Mutations in a minibinder against an archaeal AbiEii/AbiGii family protein

The target was a nucleotidyl transferase of the AbiEii/AbiGii toxin family, from Archaea.

Target sequence: MTATVSHTGYLTARETEIIRILRVLSEATDGFVVIGGYAVNAHGQHRFSIDCDLATISNNIPVIDATVLGEGYALWKGRFRPPIGVTMREYRKSVAGLPVSVELFVNTVASRQTSGTWTYRFIRENSVEAIVVGATDSTPSRVAQRNLLVAMKLHSGRTQDIADSVILSERVDWKEVARCAACGSKEKLMEQVDSAIGEISSSKFVSNMKSLFAMRSDPTLLIKEAILGLESLRAHISEQKFRDSL

Starting minibinder, 67 residues: MSSSSSAAAREERLDELQYKISLLKIELNFLLEVRDKFPEFDEKIFAEVAAELKETQKEYAEVAKQQ

Here is the predicted structure of the unmutated complex.
């Protein structure tokens, strides 16, 4: 696994604080799961991520609050725009002139695009112990497993999420991705999968991947295999019994 | 008078510069997202990375002309 190094040092210094707070949190409690970009770093090619995204249950908030606030973060009181029914908390700190954000999704993670939802219990049951890798540091933590990450990112469908899905796809089980993704609107999920295939197939996608990941090798074969996998995913999703909304 | 040795050195330098360009583009893309999310973001950091990218791209072009 190859870590991206910040040429100017700014991003590496910022990420060092994120790895540090994850280590401190992991030592204080096991009641959270890393999701999003830092979970990708545990399974695939390293990239820098804006936020440190954590899923938890409301009972664990007091220990997380005490830990994060005790490390010099402030609870951000600004306006959230979470999907309907999602409770978020955000903690912010400044490191060397750059803002650092820890985002906490309490009880449920949801997709605005598809109405997909994942309870903390589901996320926990589909998590593993792994090493969250930064550019110059790393820490053990509980992270969402590869198949769940791809499922969540396909529901979200942002450009970075699609790139992450391609990176992760090399070692996914597409039947398990379908099982993890079988929530919310099946029709909207199928639209997200088709949109992902279209984006991956575009002439700009190699450049987009290289703007996120420090790649020296040609990703053409990886992209081709990801397209085939996503096409098979449609059939697997059709076979799934979708979980009820919460 | 080994033009193949000089061509190999130039190719290696172009590879190094291209990798540096890719890292700087990653940094700049990240800082654009920071700027979008955090209105208090200090533009000085963005300007430093952008200037280094521009200078590195100029160097790449100059080396590429040395055929």
């Amino acid at each position: 696994m190859t870590a991206t190094v910040s040429h100017t040092g700014y991003l590496t210094a910022r990420e060092t604080e994120i790895i540090r707070i994850l280590r401190v949190l992991s030592e204080a409690t096991d009641g959270f799961v890393v999701i999003g970009g830092y979970a990708v770093n545990a399974h695939g090619q390293h990239r820098f991520s804006i936020d440190c995204d954590l899923a938890t249950i409301s009972n664990n908030i007091p220990v997380i609050d005490a830990t994060v606030l005790g490390e010099g973060y402030a609870l951000w009181k600004g306006r959230f725009r979470p999907p309907i029914g999602v409770t978020m908390r955000e903690y912010r700190k400044s490191v060397a002139g750059l803002p650092v954000s820890v985002e906490l999704f309490v009880n449920t993670v949801a997709s605005r695009q598809t109405s997909g939802t994942w309870t903390y219990r589901f996320i926990r049951e589909n998590s593993v112990e792994a090493i969250v890798v930064g550019a110059t540091d790393s820490t053990p933590s509980r992270v969402a497993q590869r198949n769940l990450l791809v499922a969540m990112k396909l529901h979200s469908g942002r450009t970075q999420d699609i790139a992450d899905s391609v990176i992760l796809s090399e070692r996914v089980d597409w039947k398990e991705v379908a099982r993890c993704a079988a929530c919310g609107s099946k029709e909207k999920l199928m639209e997200q999968v088709d949109s992902a295939i279209g984006e991956i197939s575009s002439s700009k996608f190699v450049s987009n991947m290289k703007s996120l990941f420090a790649m020296r090798s040609d990703p053409t074969l990886l992209i081709k295999e990801a397209i085939l996998g996503l096409e098979s995913l449609r059939a697997h999703i059709s076979e799934q019994k979708f979980r009820d909304s919460l | 008078m080994s033009s193949s040795s000089s061509a190999a050195a130039r190719e290696e330098r172009l590879d190094e510069l291209q990798y540096k360009i890719s890292l700087l583009k990653i940094e700049l893309n990240f800082l654009l997202e920071v700027r979008d999310k955090f209105p208090e973001f200090d533009e000085k950091i963005f300007a430093e990375v952008a200037a280094e990218l521009k200078e590195t791209q100029k160097e790449y072009a100059e080396v590429a002309k040395q055929q």

All structures and changes in binding described here were predicted by computation, and none was measured.

The first design changed binder Ser5 to Ala, and predicted binding stayed about the same. Neither side chain, near the start of the first helix, made lasting contact with the target, so the hydroxyl had no evident role at the interface. The starting minibinder remained the parent sequence.

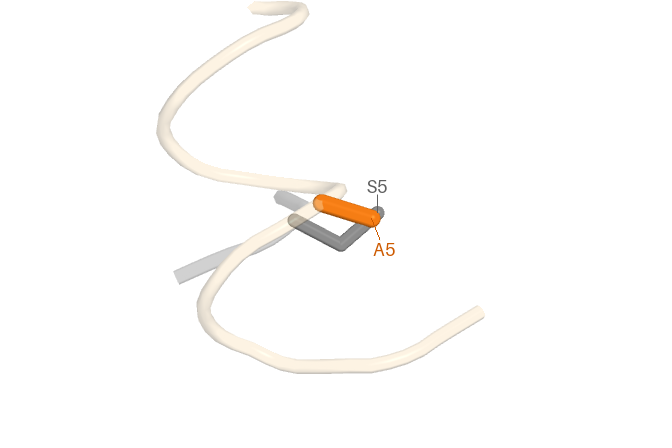
Ser5 to Ala, with the old binder laid onto the new pose, the old side chain gray and the new one orange; target residues, blue in close-ups, are too distant to appear. Each close-up shows one of several predicted models, with close polar atoms joined by dashes; the text counts only contacts that most of the models share.

Mutating Glu33 to Asp and Glu52 to Asp together gave a predicted loss. In the first helix, Asp33 still lay against target Ile50 but lacked the glutamate's hydrogen bond to target Gln160. In the second helix, residue 52 touched target His7 in either form. Aspartate has the same charge with less reach, which may have cost that bond, although neither mutation was tested alone. Both were dropped.

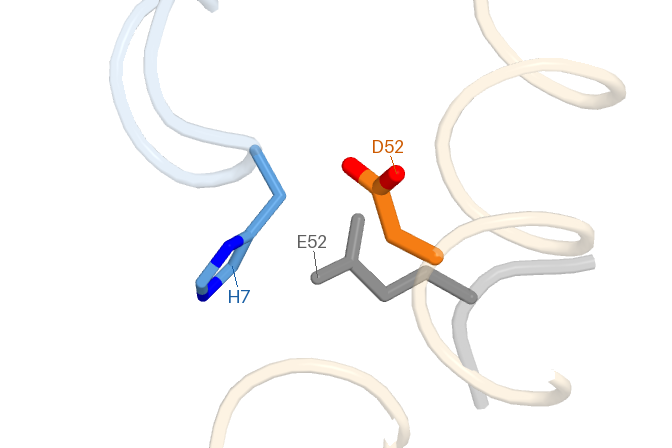
Glu52 to Asp, beside target His7.

With Tyr19 changed to Val in the first helix, predicted binding was weaker. The tyrosine had rested against target Ala214 and Arg216, whereas valine made no consistent contact. The small branched side chain probably could not span the gap that the ring had filled, and the parent sequence was kept.

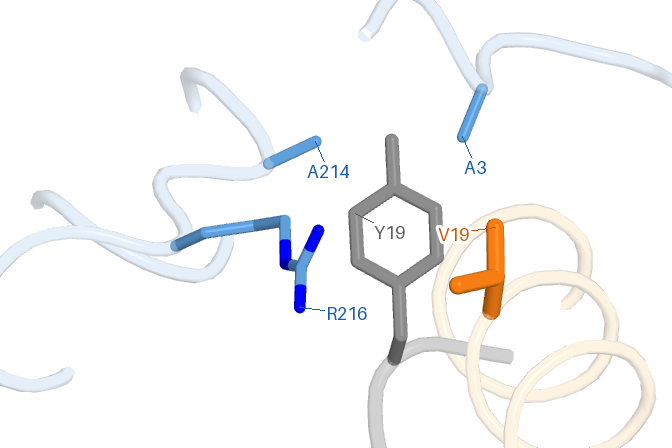
Tyr19 to Val, with target Ala3, Ala214 and Arg216.

The next design combined Glu27 to Leu with Phe30 to Gln, both in the first helix, and produced a predicted gain. Glu27 had hydrogen bonded to target Ser6 and Thr8 and to the backbone of His7 and Thr8. Leucine gave up those bonds and settled against target His7, Tyr10 and Leu11. Phe30 had touched target Leu11, Arg14, Phe48, Ser49 and Ile50, while glutamine stayed against Ile50 and hydrogen bonded to Arg14.

Nearby, binder Ser22 gained contact with target Ala214, and binder Leu23 with target Thr8 and Leu11. Binder Leu24 left target His7, and binder Ile26 left target Ser211 and Ala214. Leucine may have avoided the cost of burying a charge, and glutamine may have suited the neighboring arginine, but their contributions could not be separated. This design became the parent sequence.

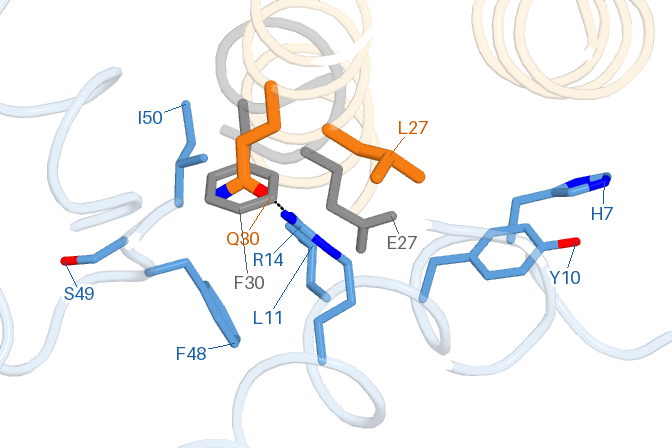
Glu27 to Leu and Phe30 to Gln, among target His7, Tyr10, Leu11, Arg14, Phe48, Ser49 and Ile50.

Further along the first helix, changing Val34 to Asp made predicted binding stronger. Valine had touched only target Pro99. Aspartate preserved that contact and added a salt bridge to target Arg14, a pairing of opposite charges that probably accounted for the gain. Binder Gln30 meanwhile lost its hydrogen bond to the same arginine, binder Glu33 came away from target Ile50, and binder Ile26 returned to target Ser211. Asp34 joined Leu27 and Gln30 in the parent sequence.

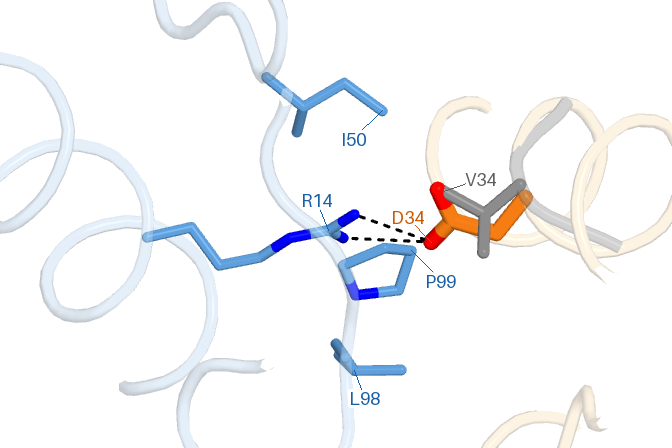
Val34 to Asp, with target Arg14, Ile50, Leu98 and Pro99.

Pairing Ala8 to Ile with Lys20 to His left predicted binding essentially unchanged. Both lay in the first helix, where residue 8 had no stable target partner before or after. Lys20 had only grazed target Ser6 and Thr8, and histidine formed a hydrogen bond to Ser6, while binder Ile26 lost contact with target Ser211. A new bond may bring little when it must displace water from both partners. Neither mutation was retained.

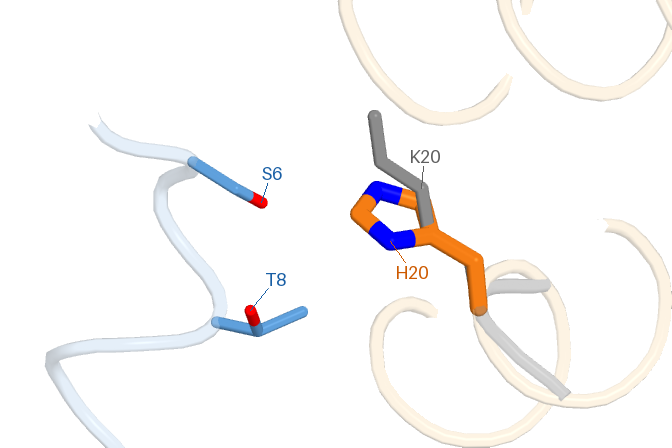
Lys20 to His, near target Ser6 and Thr8.

Changing Gln30 to Leu caused a large predicted loss. Both side chains lay against target Ile50, so the contacts did not explain the result. One possibility was that a site close to target Arg14 and its partner, binder Asp34, suited a polar amide better than a hydrocarbon. Gln30 stayed in the parent sequence.

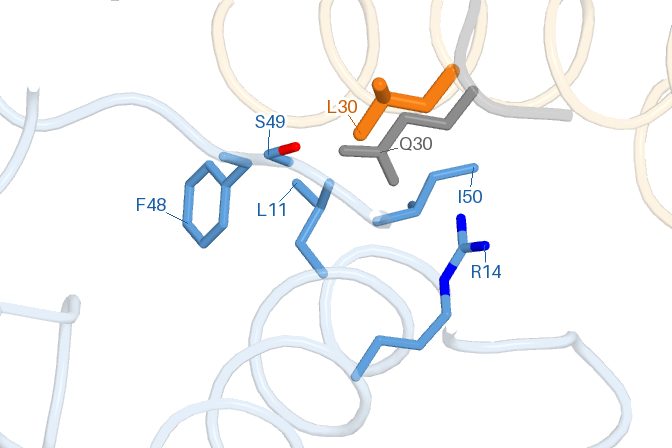
Gln30 to Leu, among target Leu11, Arg14, Phe48, Ser49 and Ile50.

Tyr19 to Val was then tried in the current parent sequence, where it made no appreciable difference to predicted binding. Valine again gave up the ring's contacts with target Ala214 and Arg216, and binder Ile26 parted from target Ser211. The same mutation had been costly in the starting minibinder, which suggested that the changes at positions 27, 30 and 34 had made the interface less dependent on the tyrosine. The valine was not adopted.

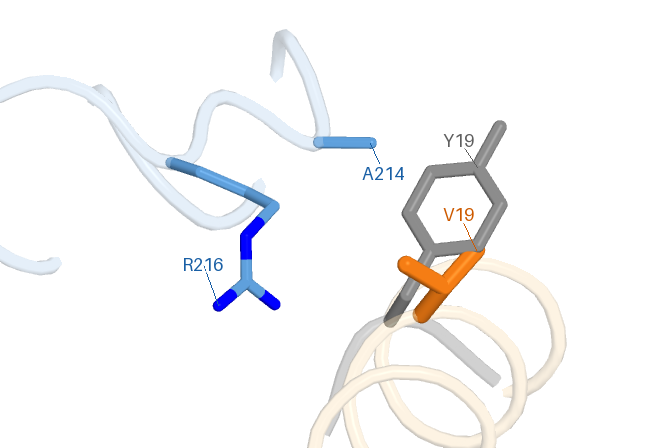
Tyr19 to Val, beside target Ala214 and Arg216.

In the loop between the helices, Phe38 was mutated to Tyr, and predicted binding held level. The ring still met target Arg92 and Pro99 and now also reached Trp76, while binder Ile45 lost contact with target Leu98. The site appeared to accommodate the extra hydroxyl without net benefit, and phenylalanine was kept.

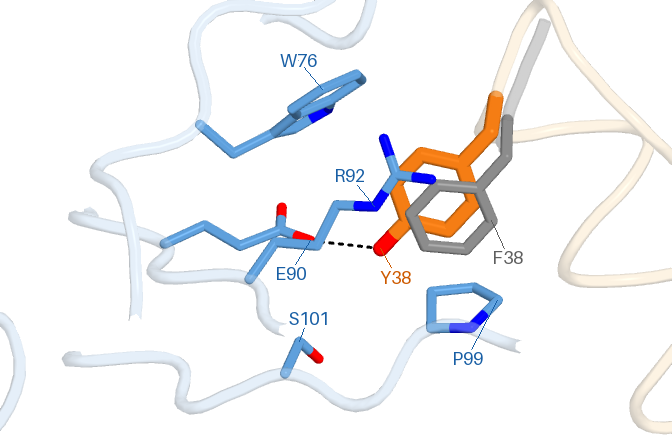
Phe38 to Tyr, with target Trp76, Glu90, Arg92, Pro99 and Ser101.

On its own, Lys20 to His brought neither a predicted gain nor a loss. Histidine once more replaced the lysine's glancing contacts with a hydrogen bond to target Ser6, and binder Ile26 again separated from target Ser211. This made it unlikely that Ile8 had masked a useful effect in the earlier pair. The parent sequence was unchanged.

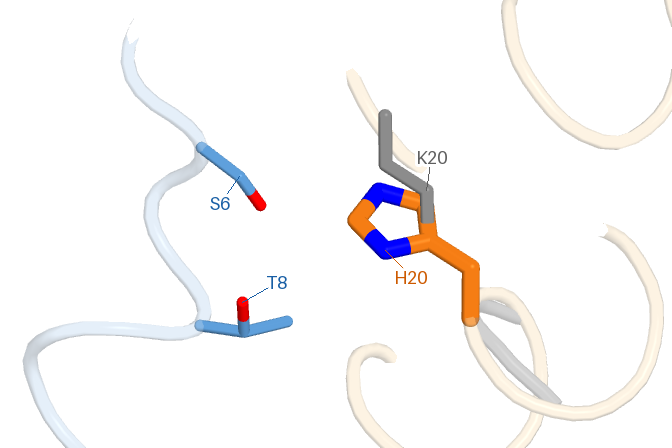
Lys20 to His, alongside target Ser6 and Thr8.

Predicted binding was much weaker when Glu48 to Gln was combined with Glu52 to Leu in the second helix. In the parent sequence, Glu48 hydrogen bonded to target His7, and Glu52 to target Ser6 and His7, including the histidine's backbone. The replacements still touched His7 but made none of these bonds. Their loss, along with the removal of negative charge, was the likely cause, though neither mutation could be singled out. Binder Gln30 regained its bond to target Arg14, evidently without compensating, and the design was set aside.

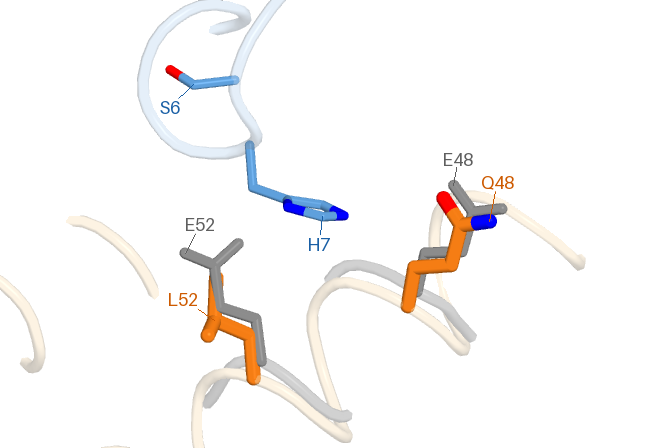
Glu48 to Gln and Glu52 to Leu, with target Ser6 and His7.

A design carrying Phe38 to Trp and Glu52 to Leu showed a predicted loss. Tryptophan maintained the loop's contacts with target Arg92 and Pro99 and added Ser94, and binder Pro39 came against target Trp76. Leu52 touched target His7, but its nonpolar side chain could not reproduce the glutamate's hydrogen bonds. Those missing bonds offered the simpler explanation, although a cost from the bulkier ring could not be excluded. Neither mutation was carried forward.

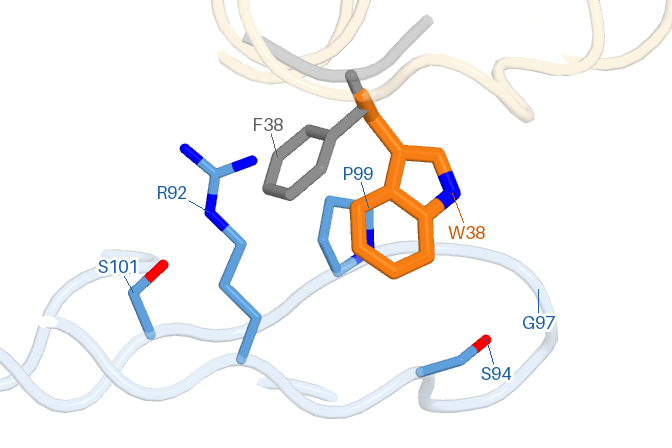
Phe38 to Trp, among target Arg92, Ser94, Gly97, Pro99 and Ser101.

When Tyr19 to Val and Lys20 to His were made together, predicted binding was comparable to that of the parent sequence. Here valine reached target Arg216 but not Ala214, and histidine only brushed target Ser6 and Thr8, as lysine had. Binder Ile26 lost its contact with target Ser211. The result agreed with the tolerance of each single mutation in this background, and the parent sequence stood.

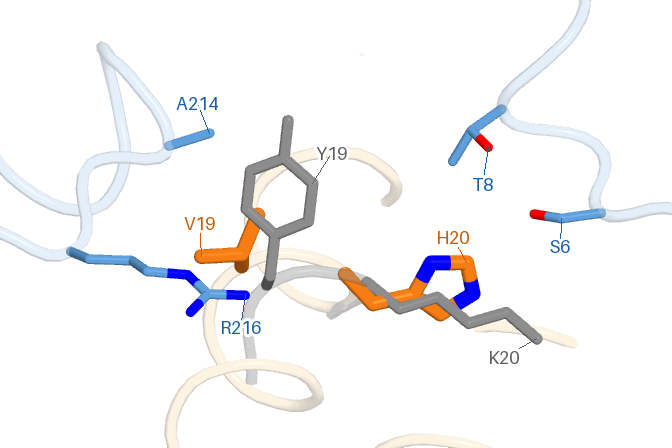
Tyr19 to Val and Lys20 to His, with target Ser6, Thr8, Ala214 and Arg216.

Mutating Ile45 to Phe and Glu48 to Ser, both in the second helix, weakened predicted binding. Phenylalanine kept the isoleucine's contacts with target Tyr10 and Leu98 and added His7, to which Ser48 still hydrogen bonded. Binder Glu52, however, came to rest against target His7 and lost its hydrogen bond and packing with target Ser6. The larger ring, the shorter serine or both may have disturbed the polar network around the histidine. The pair was discarded.

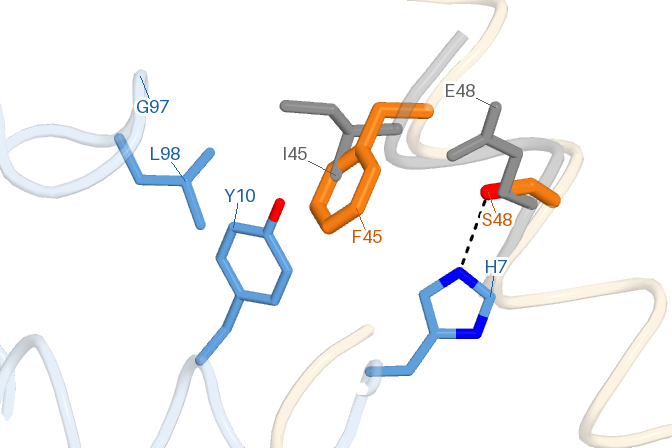
Ile45 to Phe and Glu48 to Ser, near target His7, Tyr10, Gly97 and Leu98.

Tyr19 to Arg, made with Gln66 to Glu, had little effect on predicted binding. In place of the ring's packing against target Ala214 and Arg216, arginine only skimmed the like-charged Arg216. Binder Asp15 formed a salt bridge with that target residue, perhaps offsetting any cost. Residue 66, near the end of the binder, had no persistent target contact in either form. The parent sequence was retained.

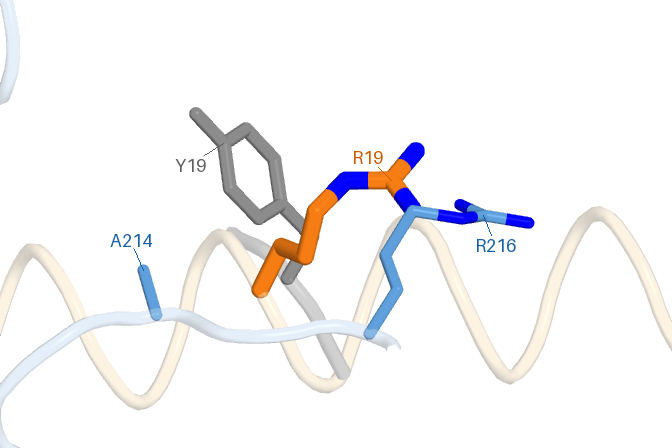
Tyr19 to Arg, beside target Ala214 and Arg216.

Combining Lys20 to Thr with Glu52 to Ser led to a predicted loss. Threonine made only marginal contact with target Thr8. Ser52 lay against target His7 without the glutamate's hydrogen bonds, probably because it was too short to make them. Target His7 also lost its bond to binder Glu48 and its contact with binder Leu27, while binder Ile45 gained target Gly97 and binder Ile26 left target Ser211. Position 52 seemed the likelier source of the loss, since position 20 had tolerated histidine, but the effects were not isolated. Both mutations were rejected.

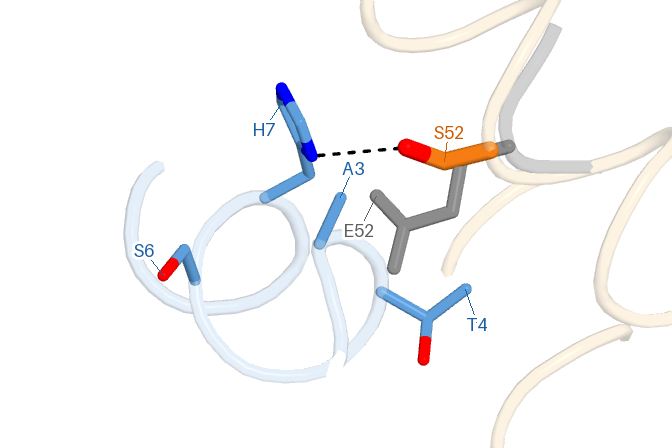
Glu52 to Ser, with target Ala3, Thr4, Ser6 and His7.

The best design overall carried Glu27 to Leu, Phe30 to Gln and Val34 to Asp. Its predicted binding was far stronger than that of the starting minibinder, and its interface was modelled with confidence.

Final sequence: MSSSSSAAAREERLDELQYKISLLKILLNQLLEDRDKFPEFDEKIFAEVAAELKETQKEYAEVAKQQ

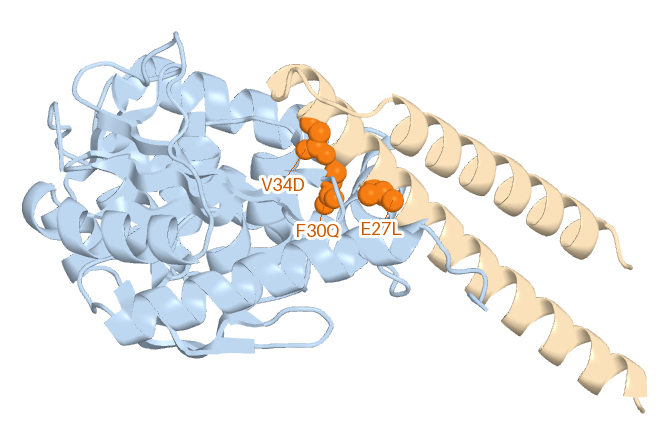
The final complex, with the target pale blue, the binder pale orange and the mutated side chains Leu27, Gln30 and Asp34 as orange spheres.

Taken together, the predictions favored a first helix whose binding face ran from nonpolar to charged. Binder Leu23 and Leu27 covered the patch around target Leu11, although Leu27 was only introduced together with Gln30. Single mutations gave the clearest guidance: glutamine was strongly preferred to leucine at position 30, and aspartate to valine at position 34, opposite target Arg14. Binder Lys37, never varied, formed salt bridges with target Asp51, Glu90 and Glu103. At position 38, either phenylalanine or tyrosine served against target Arg92 and Pro99.

On the second helix, the predictions favored keeping Ile45 against target Tyr10 and Leu98, and long acidic side chains at positions 48 and 52 to hydrogen bond with the target's Ser6 and His7 segment. Every design that shortened or neutralized either glutamate had weaker predicted binding, though each carried more than one mutation. Such changes, and leucine at position 30, were the main ones to avoid, and designs with larger rings at 38 or 45 added contacts without a predicted gain. Positions 5, 8, 20 and 66 tolerated substitution, whereas Tyr19 appeared dispensable only after the center of the interface had changed.